Nanobody design against a DUF306 domain-containing protein

The target was a DUF306 domain-containing protein from Aureimonas frigidaquae, possibly represented by a single domain. The site spanned a helix (F100–N105), strand residues including M70–D72 and Q75–H77, and loop residues including E36, Q80 and D121–V123.

Target sequence: MALTLGLAAPLPALAQDGDTSGAAAPVGAWLVQTIEGAPTDAGVETTLVITPGGRASGTGGCNRFNAEAMIDGEQIHFGQAMATRMACQEAAMRQEAGFFAALSNITAWRVLEDGRLELTDAVGQAVLTLTRGQSA

Starting nanobody (VHH): QVKLQESGGGLVQPGESLTLSCAVSVRDFRIGRMGWYRQAPGKQREMVASINNFGYIRYLDSVKGRFTVSRDNTKNTVKLQMNSLKPEDTAIYYCNAPLLVGRKIYVYWGQGTQVTVSS

Modelled complex:
């Protein structure tokens, strides 16, 4: 049926910002599925990249952000997010505000049996549920 | 050597108030999100109120408007003012504090203080 086009160009520079390819959780490039138990809006993407060097970055839904992401075993601490100040549609702005608030509530992490990442509070209640996003 | 010193629990009547206090016995260390968690018999421990090092506060919905958490970063103390107490607030209340030291996070829990609201 399908003919294979054997021409694949290598993707340059995919690993430029603190390579998370093949890294163990919570390091990785993640796509947020739920924020405080509520699913993200289908039209609004929220992403979180956690690097081994202890940084977090991505988009909250509208703006790009950066924060400290200090990891020690099953513990994690996010610093205050520093974000750009673009205006977007209301759904994106609401989701982003909820995401930045949720980051400040996180103290721990675990990986679910299906491979998703959960970022939790101190008693293991999920604050964010995430899937692997871009794996390069 | 880190200690969390909790105080302020007790037995009260419905509608009365208590103030819980927790002091962390360290200086010159970053302390992350501090807060109060409670466990009633037969239930899982749940977040009641917490406050991070930048002042962002989270409350359990059932205590909003009745409880107030505050934090003094110079004394490394977190307090919980509990007003309009109800029998369902009866639980052991625990203080939690994570210390951020270099690249390590050391999590401490207090031993708990009992709050009993007569039914």
């Amino acid at each position: 049926m399908a003919l294979t086009l054997g021409l694949a160009a290598p993707l340059p520079a995919l690993a430029q910002d603190g390579d998370t390819s093949g890294a163990a959780a919570p390091v990785g490039a993640w796509l947020v599925q739920t924020i405080e138990g509520a699913p993200t809006d289908a039209g609004v993407e929220t992403t979180l990249v956690i690097t081994p060097g202890g940084r977090a970055s991505g988009t909250g839904g509208c703006n790009r952000f950066n924060a400290e992401a200090m990891i020690d075993g099953e513990q994690i601490h996010f610093g205050q997010a520093m974000a750009t100040r673009m205006a977007c549609q209301e759904a994106a702005m609401r989701q982003e505000a909820g995401f930045f608030a949720a980051l400040s509530n996180i103290t721990a992490w675990r990986v679910l049996e299906d491979g998703r990442l959960e970022l939790t509070d101190a008693v293991g209640q999920a604050v964010l549920t995430l899937t692997r996003g871009q794996s390069a | 050597q880190v200690k969390l010193q909790e105080s302020g629990g007790g037995l009260v009547q419905p509608g009365e108030s208590l103030t819980l206090s927790c002091a962390v016995s360290v200086r010159d260390f970053r302390i992350g999100r501090m807060g109060w968690y409670r466990q009633a018999p037969g239930k899982q421990r749940e977040m009641v109120a917490s406050i991070n090092n930048f002042g962002y506060i989270r409350y359990l919905d059932s205590v909003k408007g009745r409880f107030t958490v505050s934090r003094d970063n110079t004394k490394n103390t977190v307090k919980l003012q509990m007003n309009s107490l109800k029998p369902e607030d009866t639980a052991i209340y625990y203080c939690n504090a994570p210390l951020l030291v270099g690249r390590k996070i050391y999590v401490y829990w207090g031993q708990g203080t009992q709050v009993t609201v007569s039914s």

All structures and binding changes were computed by a model that scored predicted interfaces, and none was measured. Numbering is sequential along each chain, with no antibody scheme.

In the starting design, the first running best, CDR3 lay against the target's strands, CDR1 and CDR2 reached its helix, and framework residues covered target A122 and V123. All mutations below were in the binder.

Candidate 1. R30→H/R103→I/I105→N scored far below the running best. In CDR1, R30 had formed a salt bridge with target E68. In CDR3, R103 had only grazed the target, while I105 had packed against target M70, D72, Q75 and I76. No reliable pose emerged, possibly because polar asparagine suited that packing role poorly.

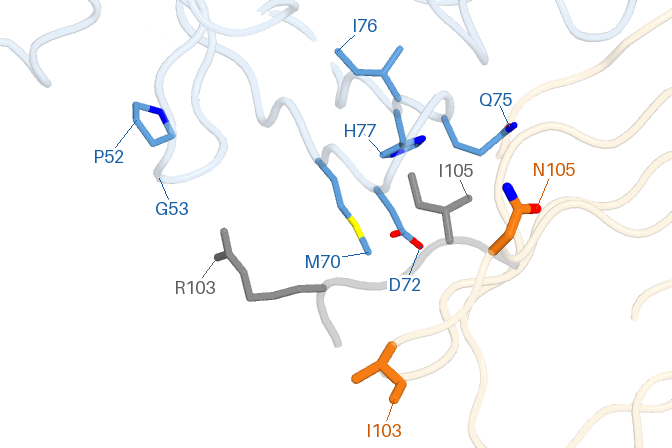
I105→N and R103→I overlaid on the earlier pose near target M70, D72 and Q75–H77, with old side chains gray, new ones orange and target residues blue. Dashes in these pictures mark polar contacts in a single prediction; the text goes by what most predictions agree on, which may be fewer bonds.

Candidate 2. With R30→S/R33→A/F54→Y, the modelled interface deteriorated sharply. S30 lost the salt bridge to target E68. Also in CDR1, A33 still packed on target N105 but lacked arginine's hydrogen bonds to it and to the S104 backbone. In CDR2, Y54 added a hydrogen bond to target Q80. The pose shifted and I105 left target M70, so the losses apparently outweighed the gains.

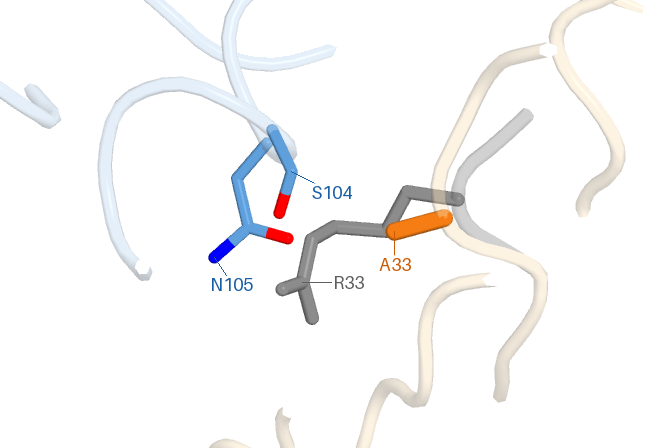
R33→A near target S104 and N105, with the old binder overlaid on the new pose.

Candidate 3. R30→K/F54→L/R103→S was greatly inferior by the score, and its pose was uncertain. Lysine kept the charge that had paired with target E68, but with less reach. Leucine removed the ring that had rested on target Q80, and serine shortened the marginal R103. Any of these could have contributed.

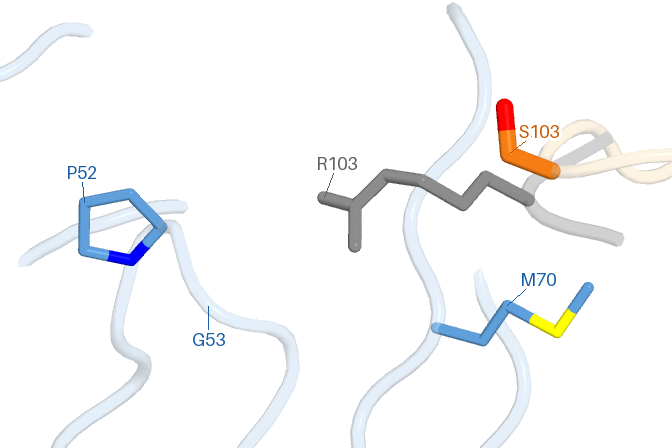
R103→S overlaid on the earlier pose near target P52, G53 and M70.

Candidate 4. N52→A/K104→R scored well below the running best, with no dependable pose. N52 in CDR2 had only brushed target S104, while K104 in CDR3 had packed against target D72 and formed a salt bridge with it. Arginine retained the positive charge, so these contacts did not explain the drop.

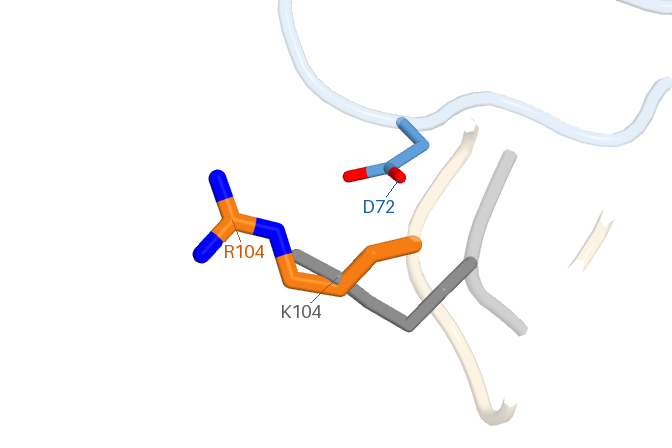
K104→R overlaid on the earlier pose near target D72.

Candidate 5. N52→A/P98→V improved the modelled interface and became the running best. A52 still only brushed target S104, and V98 in CDR3 came into faint contact with target T107. Elsewhere, S50 gained a hydrogen bond to target N105, and F54 and Y56 packed on target S104 and F100, respectively. R58 lost its salt bridge to target D121. The benefit was probably indirect, through CDR2 seating better on the helix.

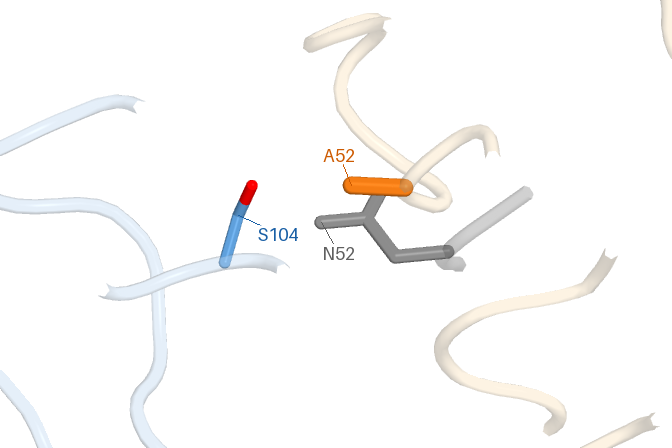
N52→A near target S104.

Candidate 6. R33→G/I105→T was far inferior by the score and could not be placed reliably. Glycine removed the side chain that had packed on target N105. Threonine was smaller and more polar than I105, which had contacted target M70, D72 and Q75–H77. Two parts of the interface may therefore have loosened together.

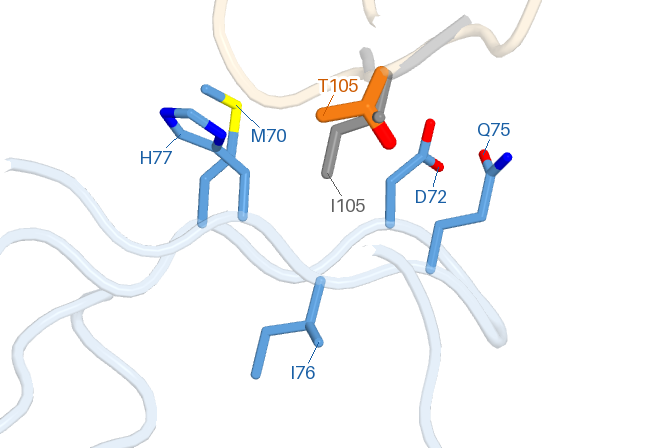
I105→T overlaid on the earlier pose near target M70, D72 and Q75–H77.

Candidate 7. Under A52→N/L100→I/R103→G, the modelled interface deteriorated severely, leaving the pose in doubt. A52 and R103 had made only faint contacts, but L100 in CDR3 had packed on target M70 and H77. Isoleucine's branching next to the backbone, or glycine's flexibility, may have altered the loop.

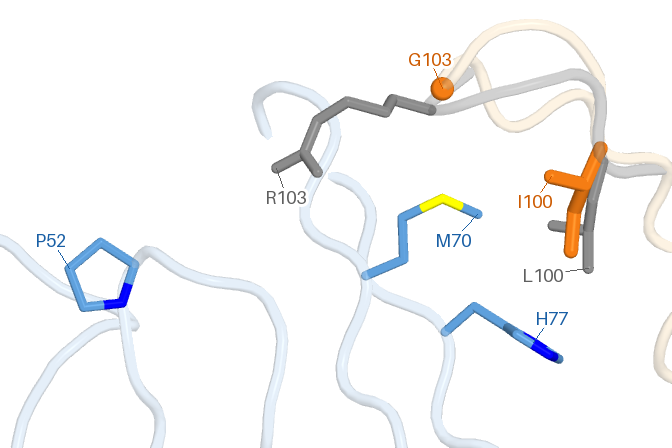
L100→I and R103→G near target P52, M70 and H77.

Candidate 8. R30→D/F54→Y scored above the running best and replaced it. D30 gave up the salt bridge to target E68 and made no stable contact, showing that the model did not require this pairing. Y54 packed on target G79, Q80 and S104 just as phenylalanine had. R33 gained a hydrogen bond to target T107, but the mutated residues' own contacts did not explain the gain.

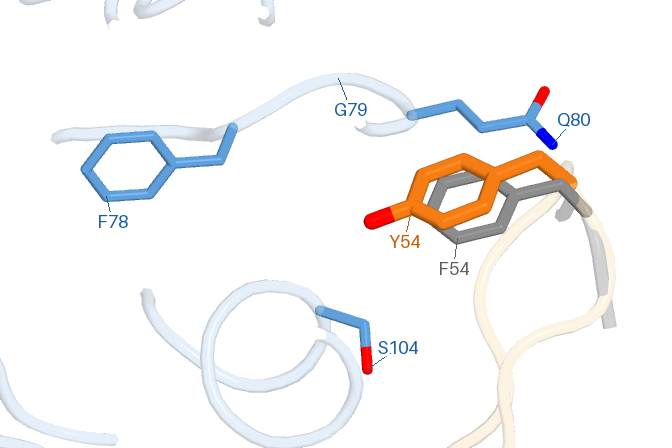
F54→Y near target F78–Q80 and S104.

Candidate 9. Y54→F/L100→P scored far below the running best. F54 kept the packing on target G79, Q80 and S104, and P100 still touched target M70 and H77, so the contacts offered no explanation. Since phenylalanine had served in earlier running bests, proline's constraint on the CDR3 backbone was the likelier cause.

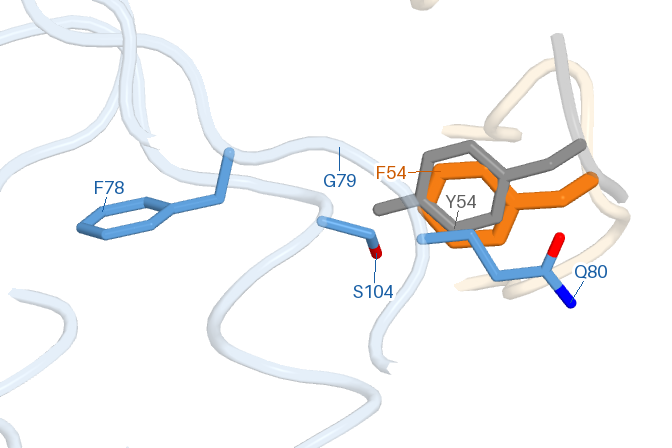
Y54→F near target F78–Q80 and S104.

Candidate 10. R58→Y/N96→M/I105→S was much inferior by the score and yielded no trustworthy pose. R58 in CDR2 had formed a salt bridge with target E36 and packed on target N105, whereas N96 in CDR3 had only skimmed target A122. Tyrosine removed the charge and serine removed most of I105's bulk at the strands, both plausible costs.

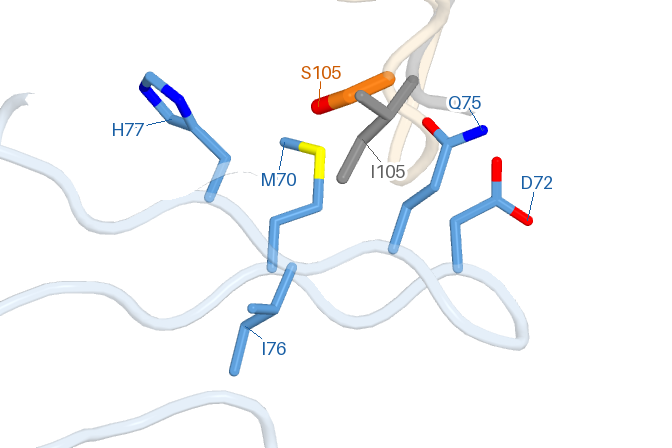
I105→S overlaid on the earlier pose near target M70, D72 and Q75–H77.

Candidate 11. With R33→I/V101→R/K104→R, the modelled interface improved, and all three mutations were carried forward. I33 traded arginine's hydrogen bonds to target S104 and T107 for packing on target H77, and still touched target N105. R104 kept the salt bridge to target D72, while position 101 in CDR3 still had no stable contact. I51 and A52 gained backbone hydrogen bonds to target N105, and A52 packed on target S104. The shorter, nonpolar I33 may have let CDR2 settle closer. The new running best held both A52 and R104, so the setback in candidate 4 evidently depended on context.

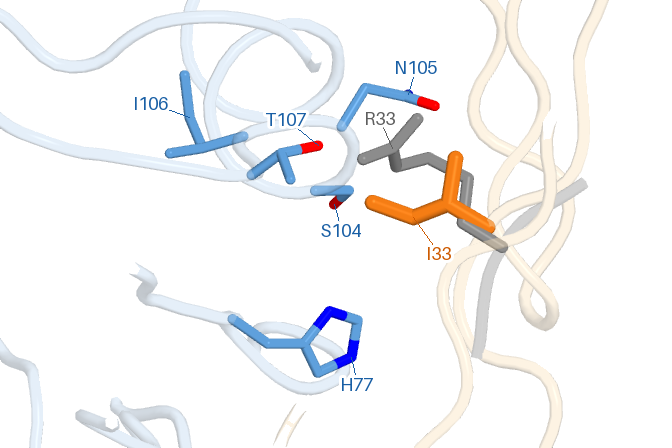
R33→I near target H77 and S104–T107.

Candidate 12. S50→Y/V98→N scored far below the running best, without a settled pose. S50 in CDR2 had hydrogen-bonded to target N105, and V98 had lightly touched target T107. A tyrosine ring may have been too bulky beside the helix, although asparagine's effect could not be separated from it.

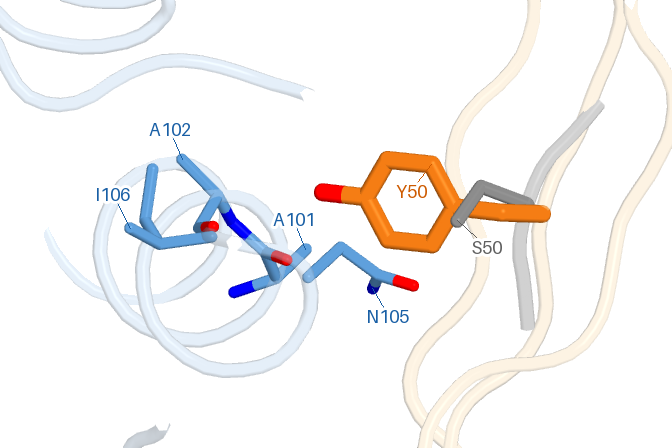
S50→Y overlaid on the earlier pose near target A101, A102, N105 and I106.

Candidate 13. I33→A/A52→S/R104→K was inferior by the score. A33 lost the packing on target H77 and N105, and S52 only grazed target S104. The backbone hydrogen bonds from positions 51, 52 and 56 to target N105 disappeared. K104 preserved the salt bridge to target D72, which pointed to the looser fit at the helix as the cause.

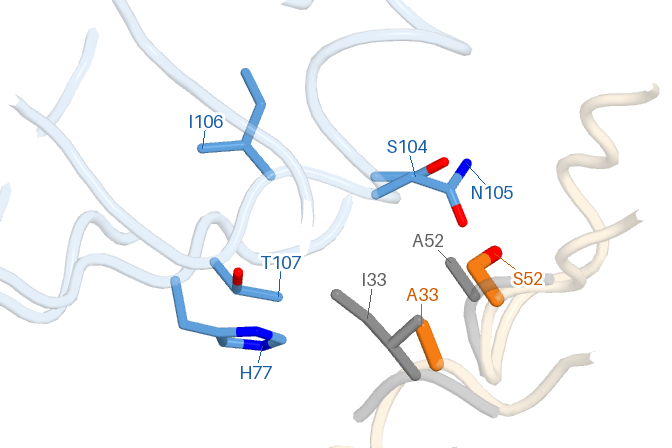
I33→A and A52→S near target H77 and S104–T107.

Candidate 14. The modelled interface deteriorated greatly with N96→D/L100→V, and the pose became unreliable. L100 had packed on target H77, which the shorter valine may not have reached. N96 had lightly touched target A122, so aspartate might also have been repelled by the neighbouring target D121.

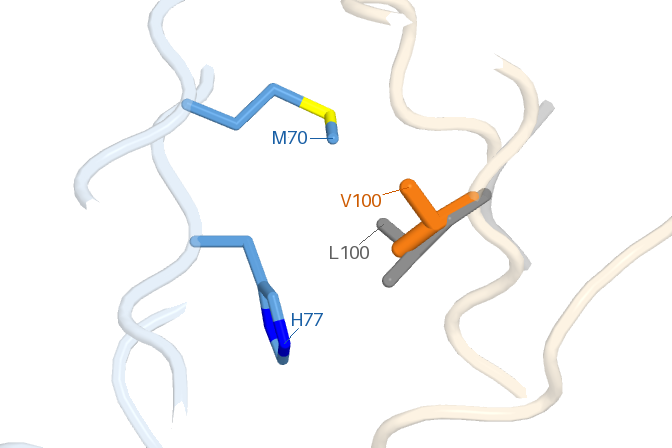
L100→V overlaid on the earlier pose near target M70 and H77.

Candidate 15. Y56→I/N96→Y/Y106→P scored below the running best. In CDR2, I56 kept the packing on target S104 but lost tyrosine's contacts with target F100 and A101. Backbone hydrogen bonds from positions 51, 52 and 56 to target N105 also vanished. Y96 hydrogen-bonded to target N105 and packed on target A122, while position 106 in CDR3 still only skimmed target Q75. The new contacts apparently did not offset the reduced coverage of the helix.

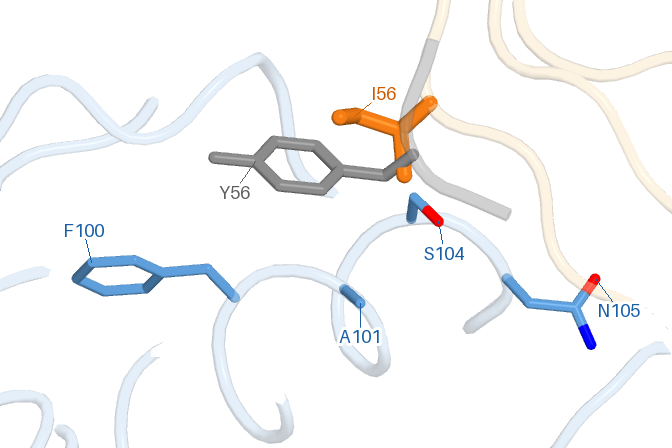
Y56→I near target F100, A101, S104 and N105.

Candidate 11 was the best design overall. It scored far above the start, had a confidently predicted interface, and carried R30→D/R33→I/N52→A/F54→Y/P98→V/V101→R/K104→R.

Final sequence: QVKLQESGGGLVQPGESLTLSCAVSVRDFDIGIMGWYRQAPGKQREMVASIANYGYIRYLDSVKGRFTVSRDNTKNTVKLQMNSLKPEDTAIYYCNAVLLRGRRIYVYWGQGTQVTVSS

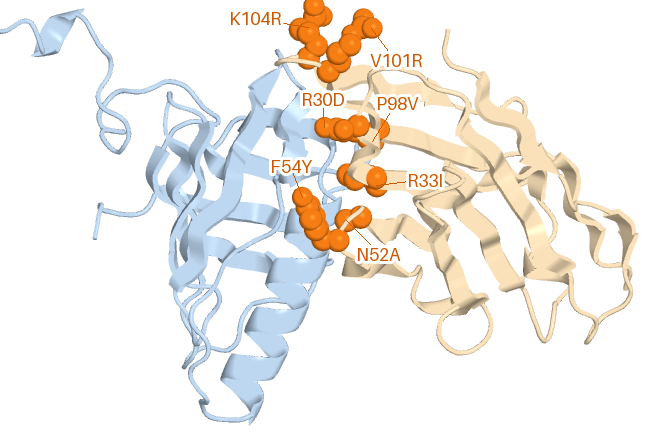
The final complex, with the target pale blue, the binder pale orange and side chains that differ from the start as orange spheres.

Mutations always came in groups, so the preferences at single positions were inferences. At the target's helix, the predictions favored a close-fitting CDR2: small S50 and A52, backbone hydrogen bonds to target N105, and aromatic Y56 across target F100, A101 and S104. Nonpolar I33 bridged target H77 and N105, and an aromatic residue at binder position 54 covered target Q80.

At the strands, the predictions favored hydrophobic L100 against target H77 and I105 against target M70, D72 and Q75–H77. Positive side chains at binder positions 104 and 58 paired with target D72 and E36, respectively, while the salt bridge to target E68 was dispensable. Framework Y37, R45 and W109, never varied, covered the target's D121–V123 loop.

The predictions disfavored smaller polar residues at binder position 105, alanine or glycine at 33, bulk at 50 and loss of the ring at 56. Every candidate that replaced L100 or R103 also scored far lower, even though R103 made little contact with the target.